# A minibinder on the strand edge of a transcriptional regulator

The target is a transcriptional regulator, and the surface its binder covers is the edge of a β-strand together with the neighbouring helix ends and loops. Exposed backbone groups lie here among small nonpolar side chains and charged ones. The 64-residue binder lays its second strand along the target's strand and rests its second helix alongside.

Target sequence: MDARTETLQDAGRDPRLDRDMSNCSIARTLEVVGEKWTILILREVWYGSSRFSEFERVLGCPRNLLAARLKMLVEEGILATEAYKEPGSRSRPKYVITPKGMDLVPAVMGLLQWGDRYRADPEGPAMLARHRGCGAHVDAQIRCERGHAVQAEDIESIPGPAFRLKPAE

Starting binder: MRLKDLFEELVRKYIEMLKSGGKKITVKVDVEKGGREYEWTLVFRRTTTFEDVKRIYEWIKRRV

Modelled complex:
């Protein structure tokens, strides 16, 4: 226990319980993708859907809600719209996942593999994820910056540079 | 615009976003290649980095 922690405990402050988590990255991410339809739209983009009508057909999402979610995903830079024009033909714009959006794939894979373990039908997963290169099954794993495989119980959470306590009252 | 001019335009838009204090900006780019026109609408915002701009450029390049 360092001197800063001892000083806080002497003043009735607890660095663990009095954390100001208004800047939590998990909570901020959930403001963007914490609604069911949002994650399912991202799933469909990954499975190859790109047009409004395709999302509507596969998801059964109400049209107004679908439009709002797609607009929000574009505003967040997770999706982009792409239009393709040939001379003499009308463009049909589509929604495509950006590099920023692709950075969510490990999280989506984590949801998929948890669901396949604990919520799948007896016959197994509805969809399989395989590596195009070698054909092997793909799952989300945690590795440290030195490349070691890391289990959940071996992860230590410590204050970061933006750590702060709630204001004193 | 031609593909060769795309990176400069993306950088120009990135600088525009930075000069605004990081306010979100909608970036619309048209790229012509091989007699076809491609149009993207995407967004830069205060968390967009220069590395992100390079990633977007390479990503568009692969799609045309």
């Amino acid at each position: 226990m360092d001197a800063r922690t001892e000083t806080l405990q002497d003043a009735g402050r607890d660095p663990r319980l009095d954390r100001d988590m208004s800047n939590c990255s998990i909570a901020r991410t959930l403001e963007v993708v914490g609604e069911k339809w949002t994650i399912l739209i991202l799933r469909e983009v990954w499975y190859g859907s790109s047009r409004f009508s395709e999302f509507e057909r596969v998801l059964g999402c109400p049209r107004n809600l679908l439009a709002a979610r797609l607009k929000m995903l574009v505003e967040e830079g997770i999706l982009a719209t792409e239009a393709y024009k040939e001379p003499g033909s009308r463009s049909r714009p589509k929604y495509v996942i950006t590099p920023k959006g692709m950075d969510l794939v490990p999280a989506v894979m984590g949801l998929l593999q948890w669901g396949d373990r604990y919520r799948a039908d007896p016959e197994g997963p509805a969809m399989l994820a395989r590596h195009r290169g070698c054909g092997a099954h793909v799952d989300a794993q945690i590795r440290c910056e030195r490349g070691h495989a890391v289990q959940a119980e071996d992860i230590e959470s410590i204050p970061g540079p933006a750590f702060r306590l709630k204001p004193a009252e | 615009m031609r593909l060769k001019d795309l990176f400069e335009e993306l950088v120009r838009k990135y600088i525009e976003m930075l000069k605004s204090g990081g306010k979100k900006i909608t970036v619309k780019v048209d790229v012509e290649k091989g007699g076809r026109e491609y149009e993207w609408t995407l967004v830069f915002r205060r968390t967009t980095t220069f590395e992100d701009v390079k990633r977007i450029y390479e990503w568009i390049k692969r799609r045309v």

All structures and effects on binding described here are computed predictions, not laboratory measurements.

At the start, binder E37, E39 and T41 form backbone hydrogen bonds with target K85, A83 and T81, respectively. On the binder's helix, W59 covers target A80 and V96 to P99, while R55 and R63 form salt bridges with target D103 and E82. Each step mutates the running best binder, and only improvements are carried forward.

## The pairing strand and the helix beside it

Now, when it comes to R36W+T41F, predicted binding gets worse. Binder R36 only grazes the target, whereas W36 lies against target Y84, K85 and E86. Binder F41 keeps the backbone bond to target T81 and reaches target V74. The added packing does not explain the setback, and neither mutation is kept.

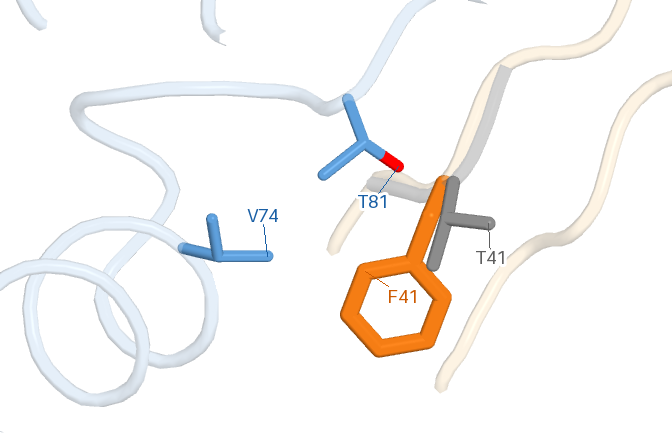
T41F beside target V74 and T81, with the old side chain gray, the new one orange and target residues blue. The close-ups each come from a single predicted structure, whose polar contacts are dashed; only those that persist from model to model count as bonds in the text.

The predicted affinity for R45Q+R55H is compromised. Binder R45, on the strand, forms a salt bridge with target E76, and R55 holds target D103 and both the ring and backbone of target P99. The mutant cannot be placed reliably. Losing these arginine contacts is a plausible cause, but the two mutations cannot be separated.

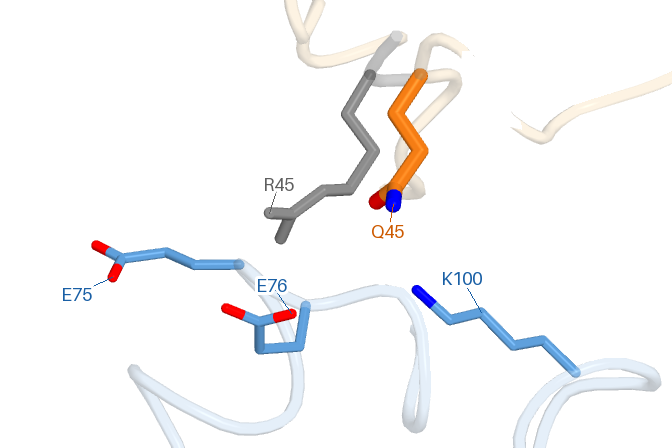
R45Q with target E75, E76 and K100.

R36E+R45F is predicted to improve binding and becomes the running best. Binder E36 packs against target Y84 and hydrogen-bonds to it. Binder F45 gives up the salt bridge but rests on target E76, G77 and K100, removing a positive charge from beside that lysine. Binder Y38 also spreads onto target E82 and A83, and D30 meets target K85, although R63 loses its salt bridge. The strand appears better seated, through either mutation or both.

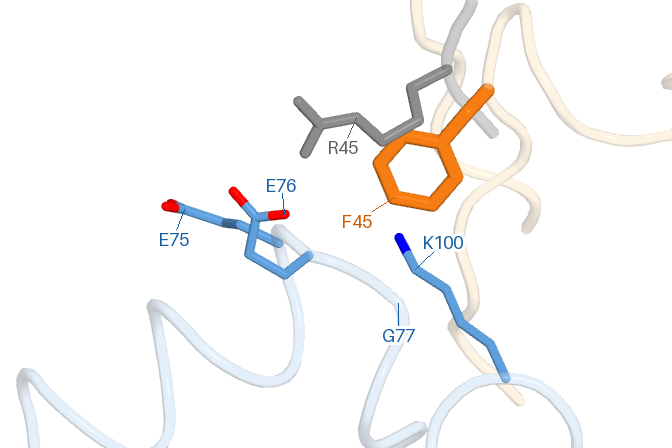
R45F with target E75, E76, G77 and K100.

V43A: modelled binding deteriorates versus the running best. The valine on the binder's strand brushes target V74, E75 and G77, and alanine no longer reaches the glycine. Farther along, binder E36 loses its hydrogen bond to target Y84. Even a lightly touching side chain may help position a strand, and valine favors strand geometry more than alanine does.

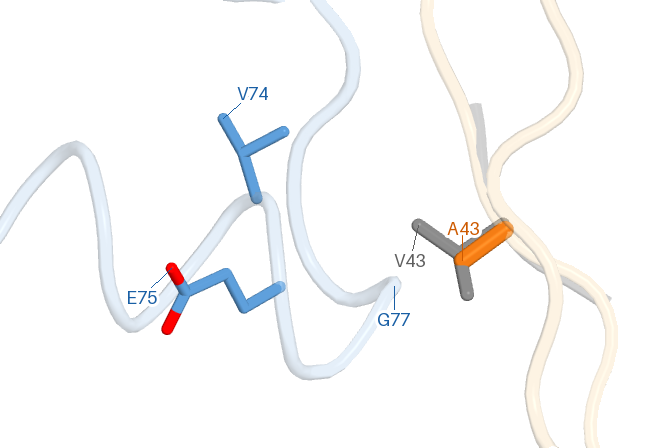
V43A with target V74, E75 and G77.

With E39P+F45L, the modelled complex seems more loosely bound. Binder P39 retains a backbone bond to target A83 and packs against it, but L45 touches only target E76, giving up target G77 and K100. The smaller footprint could be responsible, as could proline's poor fit to a regular strand.

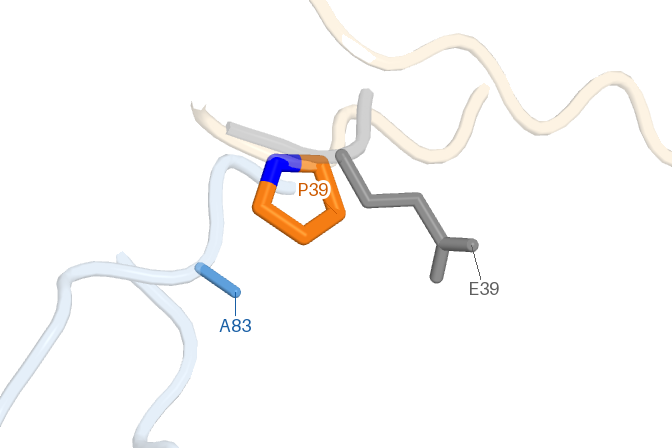
E39P beside target A83.

When it comes to E39K, predicted binding gets far worse. Binder E39 pairs with target A83 through its backbone, yet the lysine variant has no dependable placement. Reversing the charge may disturb the local electrostatics, though the backbone contact alone cannot explain so large a loss.

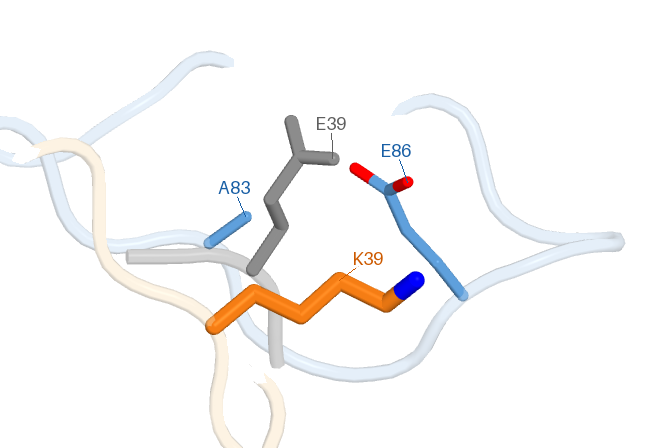
E39K with target A83 and E86.

## An outlying loop

The predicted affinity for G22K is improved, and the mutation joins R36E+R45F in the running best. Neither residue at this binder loop position makes lasting contact with the target. Elsewhere, binder E39 gains a salt bridge with target R90, so the benefit is presumably indirect.

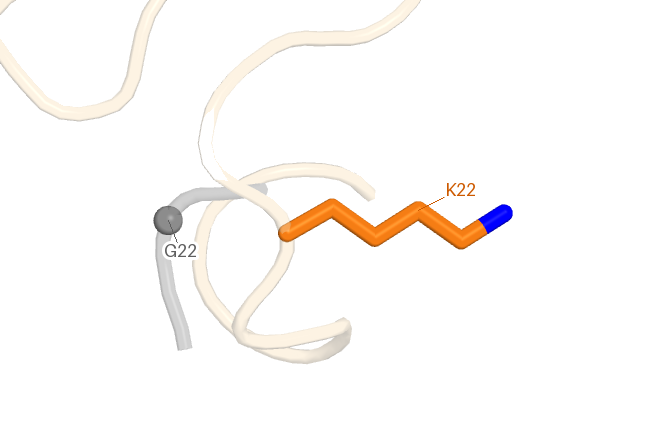
G22K, with the old binder laid onto the new pose and no target residue near enough to draw.

## Side chains along the strand and helix

F45Y+I56Y is expected to impair binding severely. Binder Y45 adds hydrogen bonds to target E76 and the backbone of target E75 and E76. On the helix, Y56 covers target T98 and P99, where isoleucine only skims the proline. Meanwhile, binder Y38 leaves target E82 and binder W40 leaves target V96. One or both larger side chains may shift the fit.

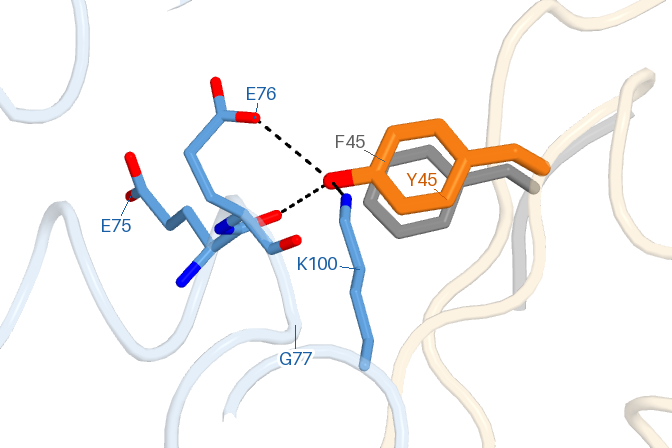
F45Y with target E75, E76, G77 and K100.

E39V+I56L: computed binding deteriorates versus the running best. Binder V39 keeps the backbone pairing and touches target K85, but cannot form the salt bridge to target R90. Binder L56 is as marginal against target P99 as isoleucine. The lost charge is a reasonable suspect, although binder W40 and W59 also lose some packing.

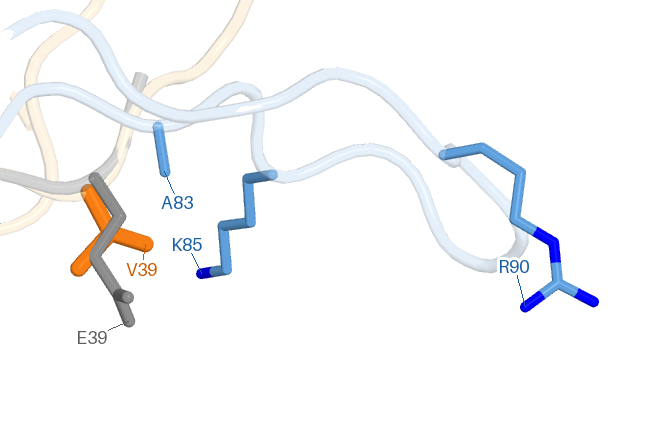
E39V with target A83, K85 and R90.

With E39D, the predicted complex seems more loosely bound. Aspartate preserves the charge and the backbone bond to target A83, but its salt bridge goes to target K85 instead of target R90. Negative charge alone is apparently insufficient, and the reach of glutamate's extra methylene may matter.

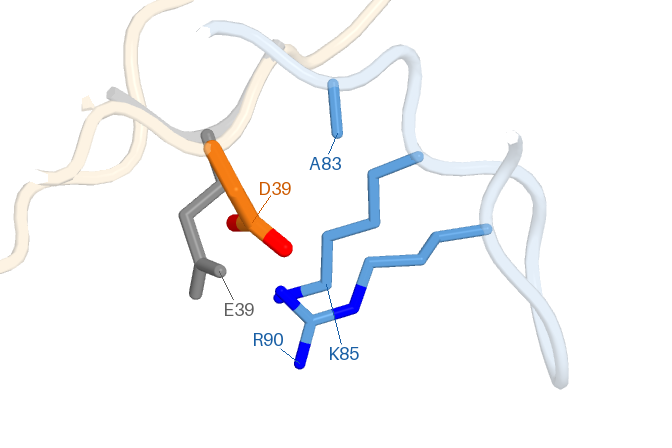
E39D with target A83, K85 and R90.

When it comes to E37N+V43M, predicted binding stays about where it was, and the pair is not kept. Binder N37 preserves both backbone pairing and packing with target K85, and M43 extends from target E75 to target G77. The binder's Y38 and W40 again slip from target E82 and V96, so those losses need not be costly in themselves.

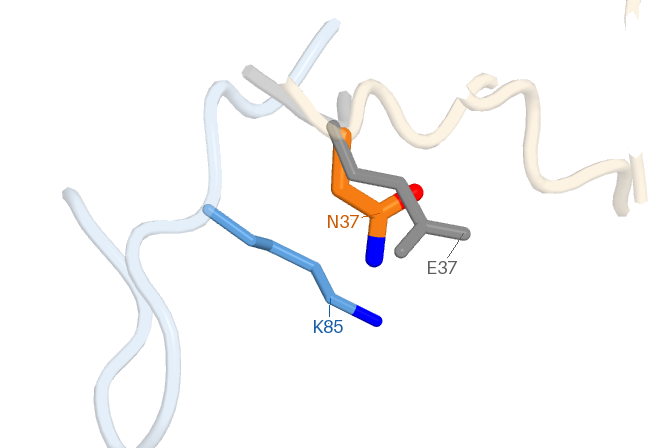
E37N beside target K85.

## Charges on and near the first strand

The predicted affinity for K33Q is compromised. On the binder's first strand, K33 lies just within reach of target E82, while glutamine makes no persistent contact. A loose attraction between opposite charges may be what is lost.

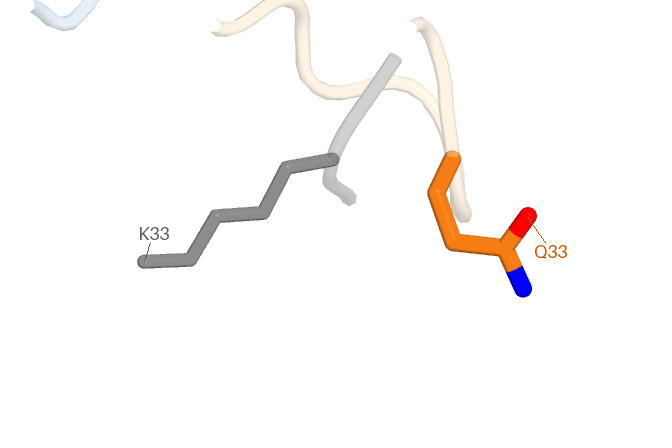
K33Q, with the old binder laid onto the new pose and no target residue near enough to draw.

D30Y probably impairs binding, according to the prediction. Binder D30, also on the first strand, packs against target K85 and forms a salt bridge with it. Tyrosine finds no steady partner, and the bridge from binder E39 to target R90 disappears too. The ring seems to offer nothing in exchange.

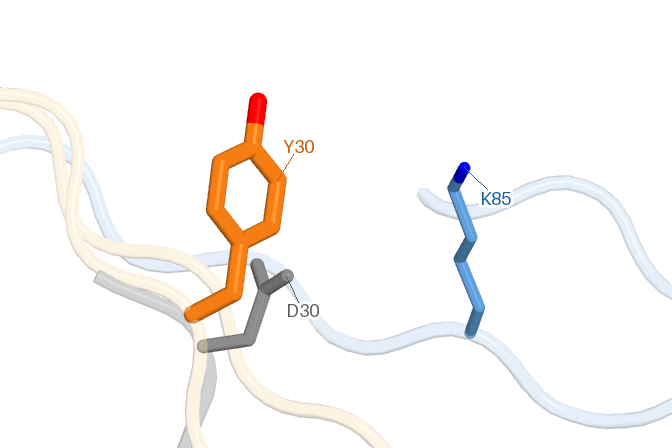
D30Y beside target K85.

K24E: modelled binding deteriorates versus the running best. Binder K24 donates a hydrogen bond from the first strand to the backbone of target E75. Glutamate cannot do so and scarcely reaches that residue. Its negative charge may also be unwelcome beside an acidic helix end.

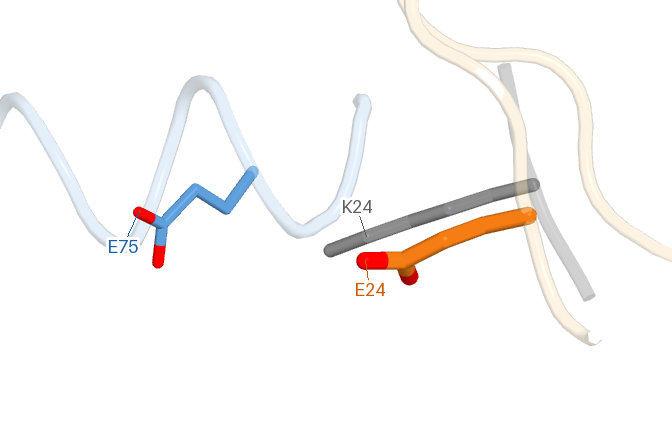
K24E beside target E75.

## Polar groups on the pairing strand

With E39Q, the computed complex seems more loosely bound. Glutamine has about the length of glutamate and keeps the backbone bond to target A83, but the salt bridge to target R90 goes, as does the one from binder D30 to target K85. Taken with E39D, this suggests that both charge and length count.

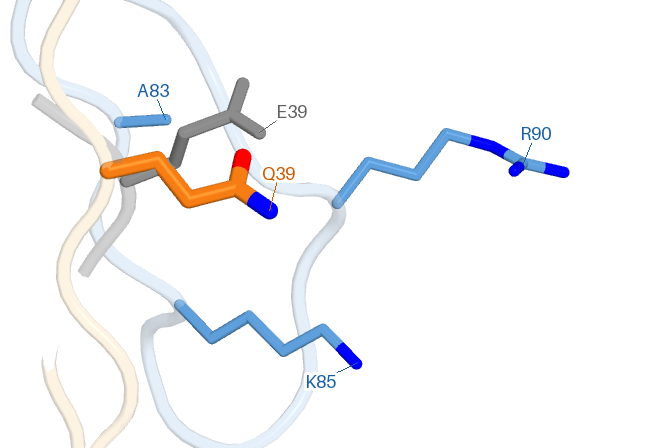
E39Q with target A83, K85 and R90.

When it comes to F45Y alone, predicted binding gets far worse. Binder F45 simply rests on target E76 and G77, whereas tyrosine hydrogen-bonds to target K100 and the backbone of target E75, E76 and G77. One added hydroxyl is thus enough for a large loss without I56Y. The new bonds do not explain this, but accommodating the longer side chain and stripping water from its tip may cost more than they return.

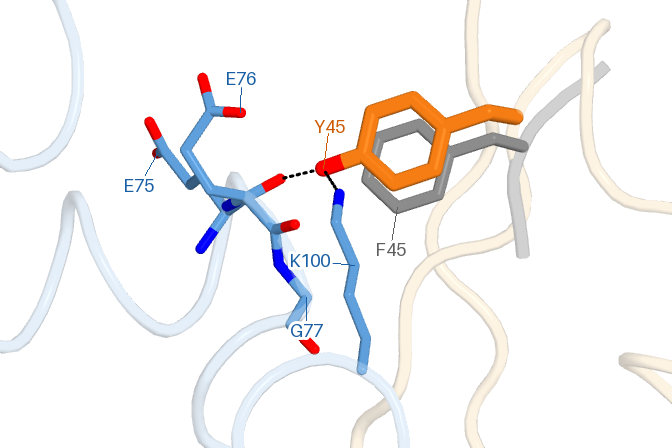
F45Y with target E75, E76, G77 and K100.

## The nonpolar patch and its flanks

The predicted affinity for W59M is improved, and the mutation enters the running best. Tryptophan on the binder's helix spans target A80 and V96 to P99, with a hydrogen bond to the backbone of target I97. Methionine touches only target V96, T98 and P99, while binder W40 takes over target A80. A flexible side chain may let helix and strand share the patch more comfortably. The gain comes despite loss of the bridge from binder E39 to target R90, so that bridge is not indispensable.

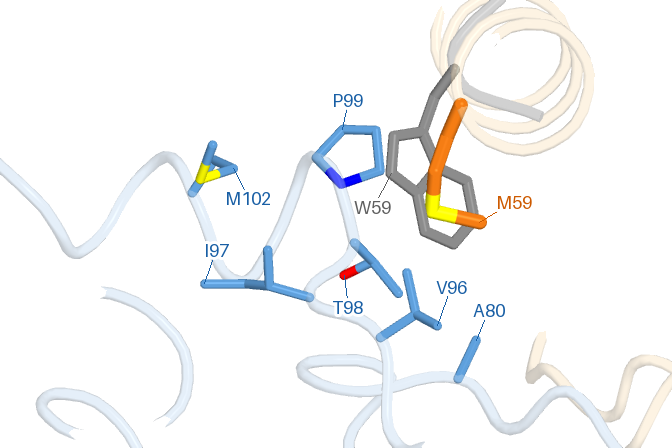
W59M with target A80, V96, I97, T98, P99 and M102.

D30W+F45H is predicted to make little difference to binding and is not kept. Binder W30 still lies against target K85, without the salt bridge. Binder H45 rests on target E76 and hydrogen-bonds to the backbone of target E75. A compact polar ring may therefore be tolerable here, although the two mutations could be offsetting each other.

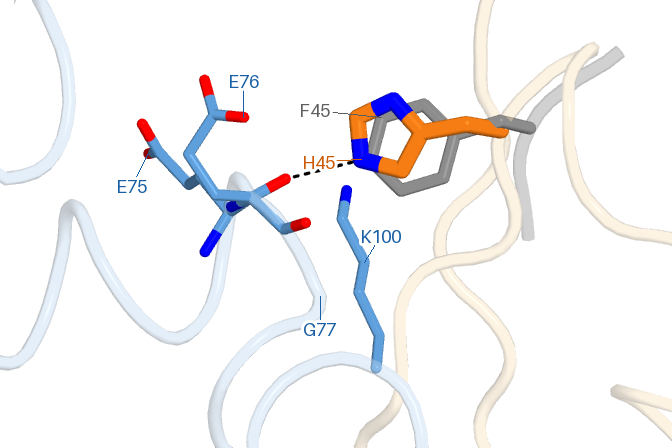
F45H with target E75, E76, G77 and K100.

## The whole interface

The overall best design carries G22K+R36E+R45F+W59M. It is predicted to bind far better than the starting design, and its interface is modelled with confidence.

Final binder: MRLKDLFEELVRKYIEMLKSGKKKITVKVDVEKGGEEYEWTLVFFRTTTFEDVKRIYEMIKRRV

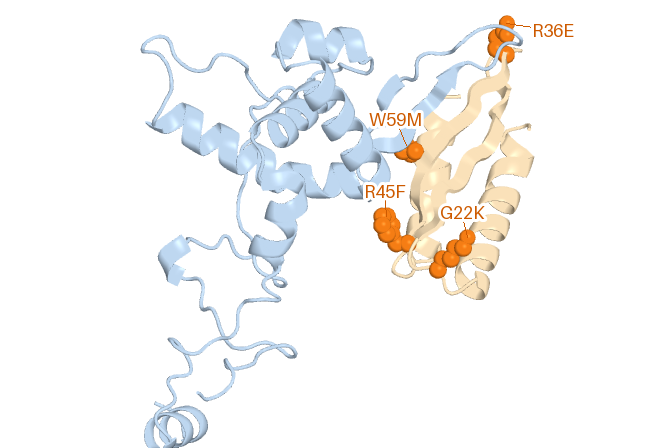
The final complex, with the target pale blue, the binder pale orange and side chains that differ from the start as orange spheres.

The predictions favor a binder strand whose positions 37, 39 and 41 pair with the backbone of target K85, A83 and T81. Aromatic side chains support that pairing, with binder Y38 over target E82 to Y84 and binder W40 over target A80, E82 and V96. At the strand's ends, glutamate at 36 against target Y84 and phenylalanine at 45 against target E76 and G77 are favored as a pair. Between them, glutamate fares best at 39, and valine does better than alanine at 43.

On the binder's helix, the predictions favor flexible, nonpolar methionine at 59, flanked by arginines at 55 and 63 that reach target D103 and E82. Around the rim, they favor keeping binder K24, D30 and K33 near target E75, K85 and E82, with lysine at loop position 22.

The clearest things to avoid, by these predictions, are tyrosine at binder position 45 and lysine at 39. Shortening or neutralizing binder E39, giving up the first strand's charges at 24, 30 or 33, and adding bulk merely to touch more of the target are also disfavored.